Mutational analysis of a minibinder against D,D-heptose 1,7-bisphosphate phosphatase

The target is D,D-heptose 1,7-bisphosphate phosphatase from a bacterium of the candidate phyla. Its site combines helices and loops, with nonpolar side chains set among many charged ones.

Target sequence: MRAIFLDRDGTLNLEPTDEIVASADQVILHTNVIEGLQILAGLDYKIFILTNQIGIAQKRITEEQFQAVNQKVLELIAPSGVQIIKTYFCPHQPADNCDCRKPKTGMIKQLLAENLDIDVSNSWVIGDRLSDVGLAQAIGSRMILVNMAGKYIEDTAEFVAHDLLDAAQIIQNEG

Starting sequence of the 74-residue helical binder: MTKLEKQTKIAIKEVIKQIEEFLPKLKKKDPKIYKKLDKRYKEMKENKQKQGPNIKSQEEFQDLLDYIKEKVNQ

Backbone model:
Amino acid sequence: MRAIFLDRDGTLNLEPTDEIVASADQVILHTNVIEGLQILAGLDYKIFILTNQIGIAQKRITEEQFQAVNQKVLELIAPSGVQIIKTYFCPHQPADNCDCRKPKTGMIKQLLAENLDIDVSNSWVIGDRLSDVGLAQAIGSRMILVNMAGKYIEDTAEFVAHDLLDAAQIIQNEG
Amino acid sequence: MTKLEKQTKIAIKEVIKQIEEFLPKLKKKDPKIYKKLDKRYKEMKENKQKQGPNIKSQEEFQDLLDYIKEKVNQ
Repeated sequence: MRAIFLDRDGTLNLEPTDEIVASADQVILHTNVIEGLQILAGLDYKIFILTNQIGIAQKRITEEQFQAVNQKVLELIAPSGVQIIKTYFCPHQPADNCDCRKPKTGMIKQLLAENLDIDVSNSWVIGDRLSDVGLAQAIGSRMILVNMAGKYIEDTAEFVAHDLLDAAQIIQNEG
Repeated sequence: MTKLEKQTKIAIKEVIKQIEEFLPKLKKKDPKIYKKLDKRYKEMKENKQKQGPNIKSQEEFQDLLDYIKEKVNQ
């Protein structure tokens, strides 16, 4: 079975410039996220969220606040028909020397232990940060970098997409 | 300066120190990637000077450092 490993903040929902998303009422979806997820929901992939949450280690948000934000994201994307199997998160900062903060593979290792028969080499990482590119490289998956803000040039990842709709169309065409 | 801003400033300084240690290692190993990352790094430093320390900046510098380290170790 093939999978899609989605980043959350900056890929599904907006990030405030100077803040982390700390409450459900701050959640706003990025442009074309519903349309992109509608395409992905029609493809034969198991879909997961993997997210680094440095704010928990820094005590800027609690785990309860993270869960409330995550539940709101899932609620807002539900009209797409997508089913997110599970959200995995890393609550650490780099100084904690954890195994789970992307691009380290600990969240993927947990995911694979809980979900047998994932064909990682034909699965996709989709995210807007270099840590997502590094995760794809570390696990040997396919990669789409969402580059809505134009921060990166076209060669930064296997594919560079403008938004999640563009990313979903790439996956559909690579089929 | 708030306690949070002070903590963020210190963290960014530590990450920048490591980027400046590791980024030049790519110059001979992968000049094409070096050129892209160096350009991005310079843009990020310019924006930090204009905007000051913030959590989004901290995460972007950390992401860049992690990516550089992965490329150096390939």

Structures and outcomes alike are computed, so a prediction rather than an assay decides how each variant fares. Every mutation is made in the binder, and each variant is compared with its parent, the best design so far.

The first variant, p.Tyr67Trp, enlarges a helix 3 ring that rests against target Leu130 and Val133. It scores below the parent. No reliable pose emerges, so a poor fit of the larger indole is only a conjecture.

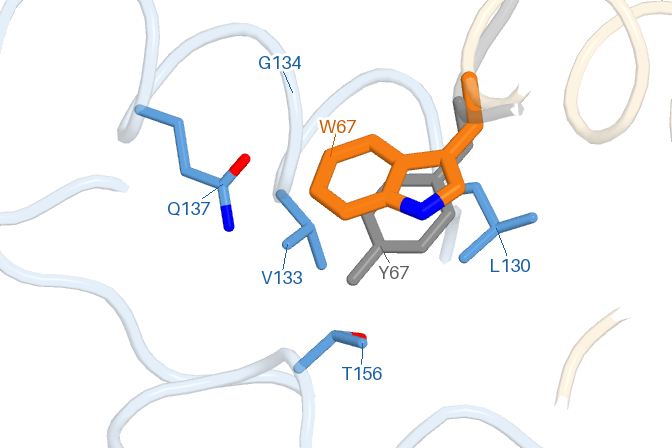
The p.Tyr67Trp site, with the old side chain in gray, the new in orange, and target residues including Leu130 and Val133 in blue. Dashes in these pictures mark polar contacts in a single prediction; only those that persist from model to model count as bonds in the text.

In helix 1, p.Leu4Arg replaces a leucine lying against target Arg60. Predicted binding is essentially unchanged. The arginine keeps the contact despite the like charges, which suggests a tolerant position.

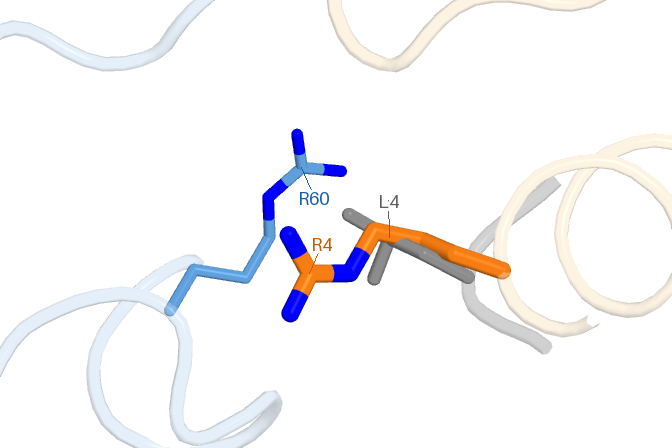
Mutation p.Leu4Arg beside target Arg60.

Also in helix 1, p.Gln7Phe alters a glutamine with no consistent target contact. The mutation is predicted to weaken binding. The binder can no longer be placed with confidence, and the contacts do not explain why.

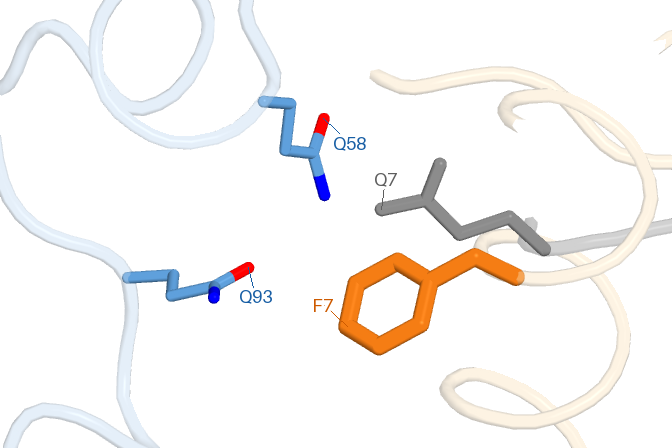
Mutation p.Gln7Phe with target Gln58 and Gln93.

At the start of helix 3, p.Ile55Tyr replaces an isoleucine nestled among target Glu19, Ile20, Ile54 and Arg60. The variant scores about level with the parent. Tyrosine keeps all these partners except Glu19, so a ring can apparently supply similar packing.

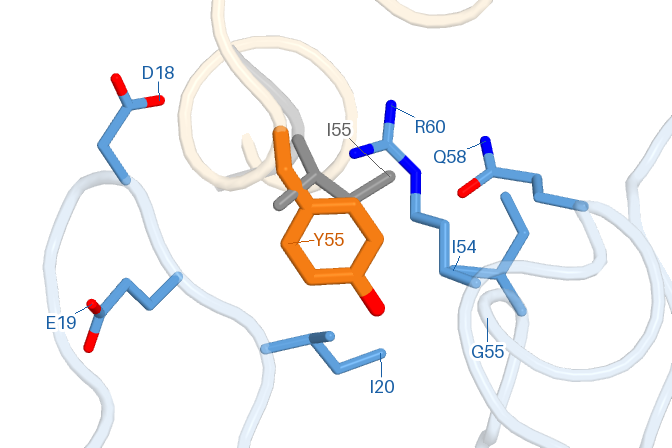
Mutation p.Ile55Tyr among target Glu19, Ile20, Ile54 and Arg60.

The next variant combines p.Leu4His, beside target Arg60, with p.Arg40Ile in helix 2, where arginine touches target Lys151 and Tyr152. It is expected to bind about as well as the parent. Binder His4 adds a backbone hydrogen bond to target Arg60, while Ile40 retains target Tyr152 and removes a like-charge pairing, with no evident net benefit.

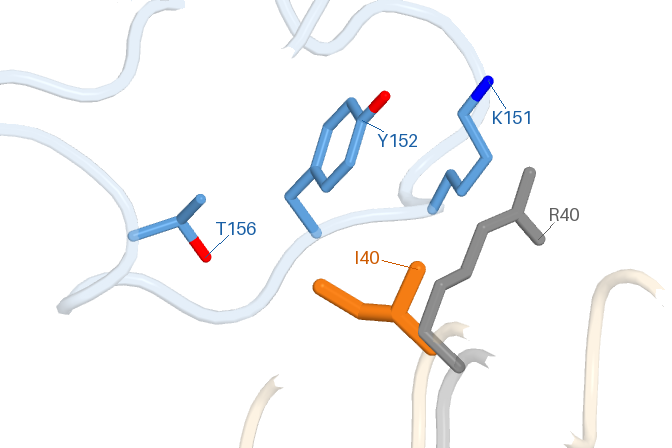
Mutation p.Arg40Ile near target Lys151 and Tyr152.

With p.Lys32Glu, a helix 2 residue lacking any steady target partner has its charge reversed. The prediction hardly moves. Glutamate finds no lasting contact either, which probably explains the indifference, and the starting design remains the parent.

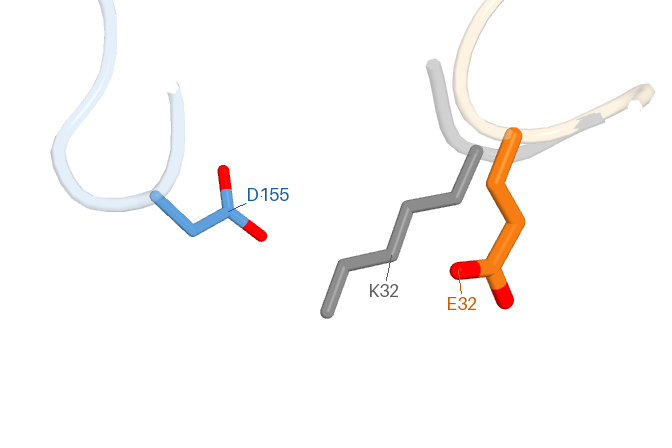
Mutation p.Lys32Glu with target Asp155.

Near the end of helix 3, p.Glu70Val replaces a glutamate that only grazes target Pro103. This variant scores above the parent and takes its place. Valine settles against the proline, whose nonpolar ring plausibly suits it better than a carboxylate. Binder Tyr67 also gains contacts with target Gly134 and Thr156 and a hydrogen bond to target Gln137, although binder Glu60 loses its salt bridge to target Lys151.

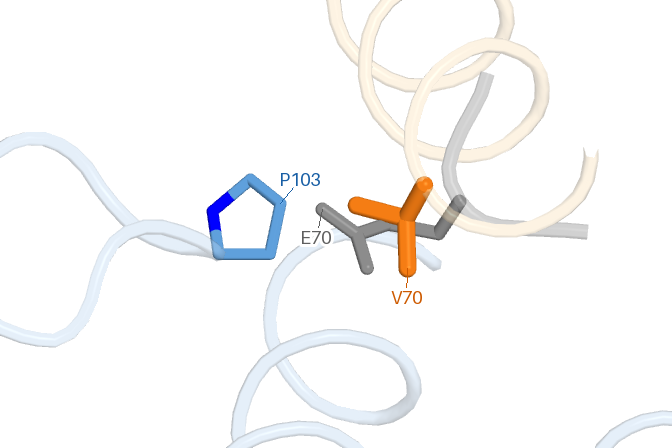
Mutation p.Glu70Val beside target Pro103.

The pair p.Glu43Lys and p.Val70Ser changes a helix 2 glutamate touching target Tyr152 and the valine on target Pro103. Together they are predicted to weaken binding. Neither new residue holds a steady contact, so lost packing is a likely cause, though the effect cannot be assigned to either alone.

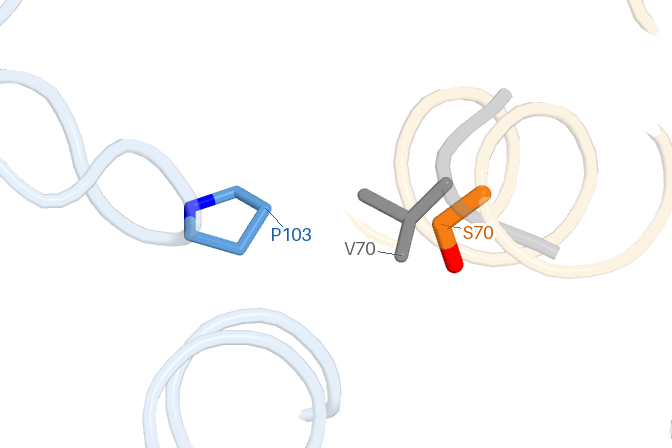
Mutation p.Val70Ser with target Pro103.

Mutation p.Ile55Asp puts an acid where the parent's isoleucine meets target Ile20 and Arg60. A weaker binder is expected. Aspartate forms a salt bridge with that arginine but loses target Ile20, suggesting that a charge pair cannot replace nonpolar packing here.

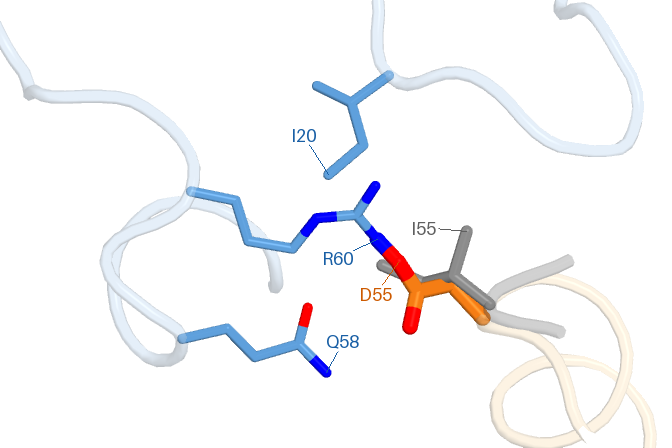
Mutation p.Ile55Asp with target Ile20 and Arg60.

Phenylalanines enter together in p.Leu4Phe and p.Val70Phe, replacing residues that touch target Arg60 and Pro103, respectively. The variant scores far above the parent, and both mutations are carried forward. Binder Phe4 stays on target Arg60, whereas Phe70 spans target Pro103, Gly134, Gln137 and Ala138. Binder Asp63 also trades its salt bridge with target Arg129 for hydrogen bonds to the backbone of target Leu130 and Ser131. The small glycine and alanine plausibly leave room for a ring against the target helix, but neither mutation is tested alone.

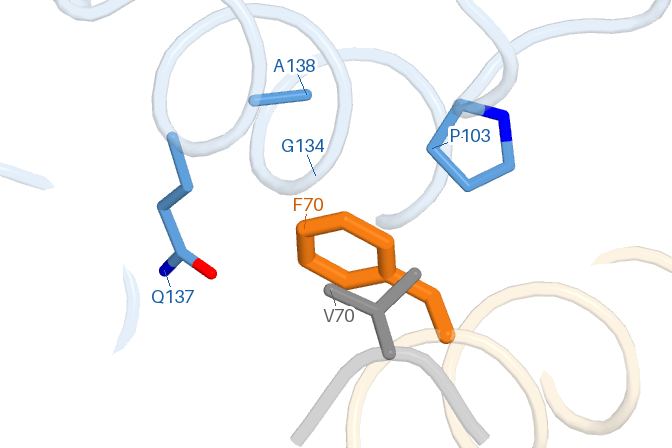
Mutation p.Val70Phe with target Pro103, Gly134, Gln137 and Ala138.

In helix 3, p.Asp63Thr and p.Tyr67Arg replace that hydrogen-bonded aspartate and the tyrosine that covers target Leu130, Val133 and Gly134 while bonding to target Gln137. The combination is predicted to weaken binding greatly. It yields no dependable pose, and the loss of either set of interactions could be responsible.

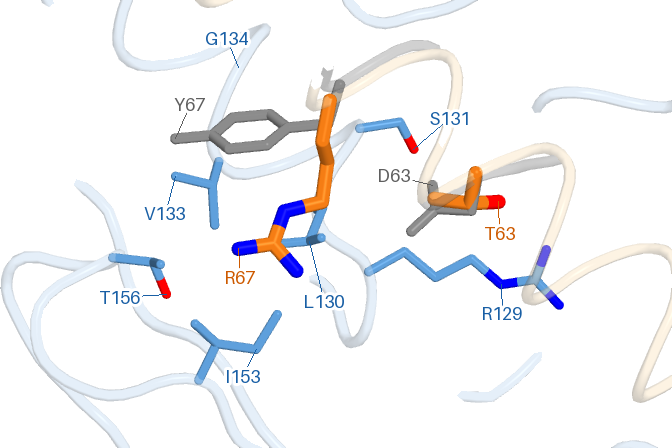
Mutations p.Asp63Thr and p.Tyr67Arg laid onto the parent's pose, near target Leu130, Ser131, Val133 and Gly134.

The adjacent mutations p.Asn54Asp and p.Ile55Glu replace a loop asparagine resting on target Thr17 and the isoleucine that lies against target Glu19, Ile20 and Arg60. This variant is expected to be a weaker binder than the parent. Binder Asp54 scarcely reaches the threonine, while Glu55 forms a salt bridge with target Arg60 and a hydrogen bond to the backbone of target Ile20, on which it no longer packs. As with aspartate at this position, polar bonds seem a poor exchange for nonpolar contact, although the change at position 54 may contribute.

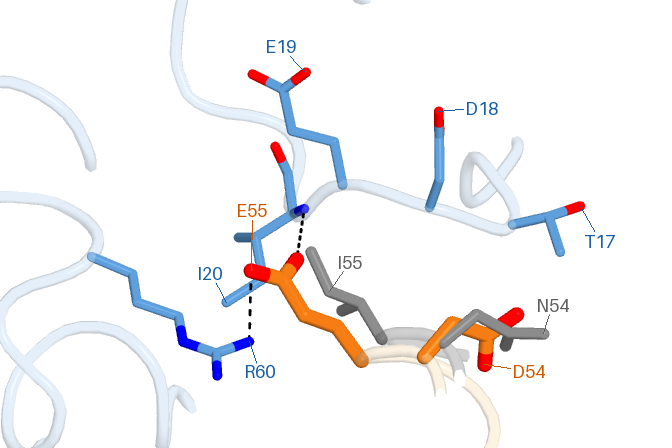
Mutations p.Asn54Asp and p.Ile55Glu with target Thr17, Ile20 and Arg60.

Mutation p.Glu60Asp shortens a helix 3 acid that just brushes target Lys151. It scores much like the parent and is not kept. Aspartate forms a salt bridge with target Arg129, while binder Lys71 loses its hydrogen bond to target Gln137, among other shifts that may cancel out.

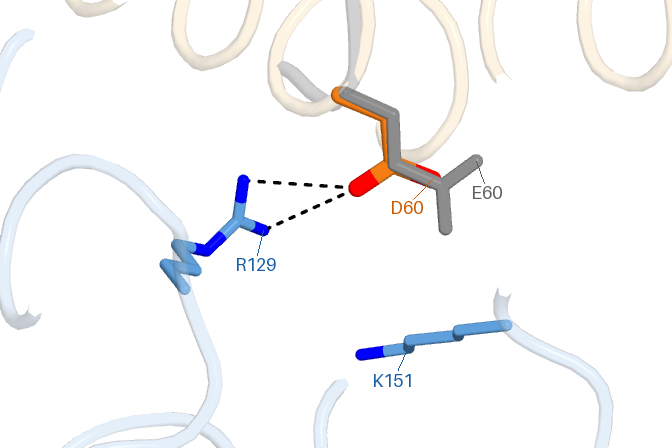
Mutation p.Glu60Asp with target Arg129 and Lys151.

With p.Tyr67Met, a flexible thioether replaces the ring that lies across target Leu130, Val133 and Gly134 and bonds to target Gln137. The variant scores far below the parent. Methionine still touches the leucine and glycine but loses the valine and the hydrogen bond, and binder Phe70 also parts from target Gln137. Since tryptophan fares poorly here too, nonpolar character alone seems insufficient, and the position probably depends on the shape of tyrosine, its hydroxyl, or both.

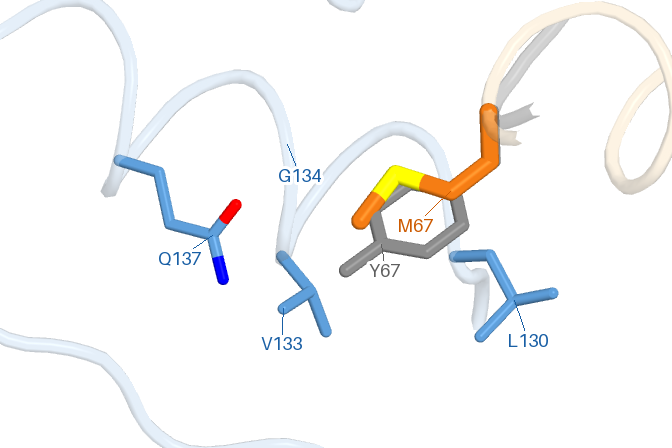
Mutation p.Tyr67Met with target Leu130, Val133, Gly134 and Gln137.

One helical turn earlier, p.Asp63Leu replaces the aspartate that touches target Arg129 and bonds to target Leu130 and Ser131. A much weaker binder is expected, and the complex can no longer be modelled reliably. Leucine is branched much like aspartate, but its side chain cannot accept hydrogen bonds. The likely cost is that the backbone groups of this target helix, and its serine hydroxyl, are left without a partner.

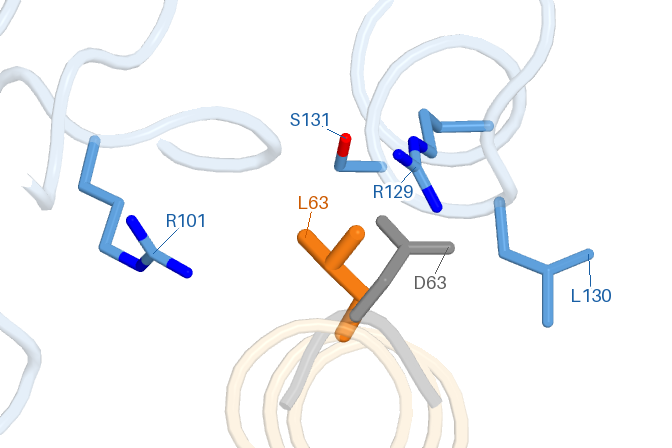
Mutation p.Asp63Leu with target Arg101, Arg129, Leu130 and Ser131.

In helix 2, p.Lys36Ile replaces a lysine that leans on target Ile153 and Asp155 and forms a salt bridge with the latter. The mutation is predicted to strengthen binding and is kept. Isoleucine retains both packing partners and adds target Thr156, while binder Lys32 takes over the salt bridge to target Asp155. The gain may therefore come from adding nonpolar contact without leaving the target's charge unpaired.

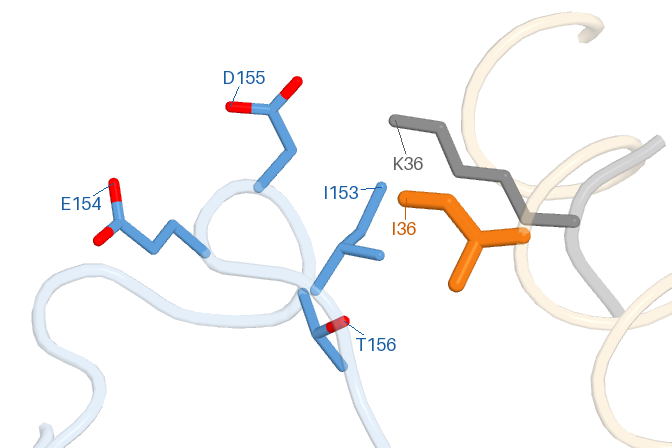
Mutation p.Lys36Ile with target Ile153, Asp155 and Thr156.

This last variant is the best design overall and scores far above the starting sequence. It carries p.Leu4Phe, p.Lys36Ile and p.Glu70Phe, the last reached by way of valine.

Final sequence: MTKFEKQTKIAIKEVIKQIEEFLPKLKKKDPKIYKILDKRYKEMKENKQKQGPNIKSQEEFQDLLDYIKFKVNQ

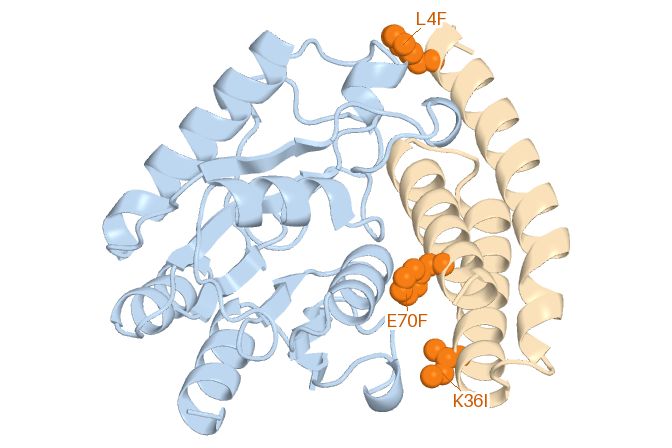
The final complex, with the target in pale blue, the binder in pale orange, and the side chains of p.Leu4Phe, p.Lys36Ile and p.Glu70Phe as orange spheres.

Taken together, the predictions favor an interface carried by binder helix 3. Position 63 calls for a hydrogen-bond acceptor, here aspartate, facing target Leu130 and Ser131, and position 67 for a tyrosine that both covers target Leu130, Val133 and Gly134 and bonds to target Gln137. Every variant that replaces either scores lower. At position 70 the preference is for a nonpolar side chain on target Pro103, and the best designs have phenylalanine there, always accompanied by Phe4. Position 55 suits a bulky residue against target Ile20, with isoleucine and tyrosine about equal.

Outside that helix, the predictions favor isoleucine at binder position 36, with Lys32 nearby to pair with target Asp155, while position 4 accepts varied side chains. They argue against phenylalanine at position 7, against the polar residues tried at position 70, and against an acid at position 55, even when it gains a salt bridge to target Arg60.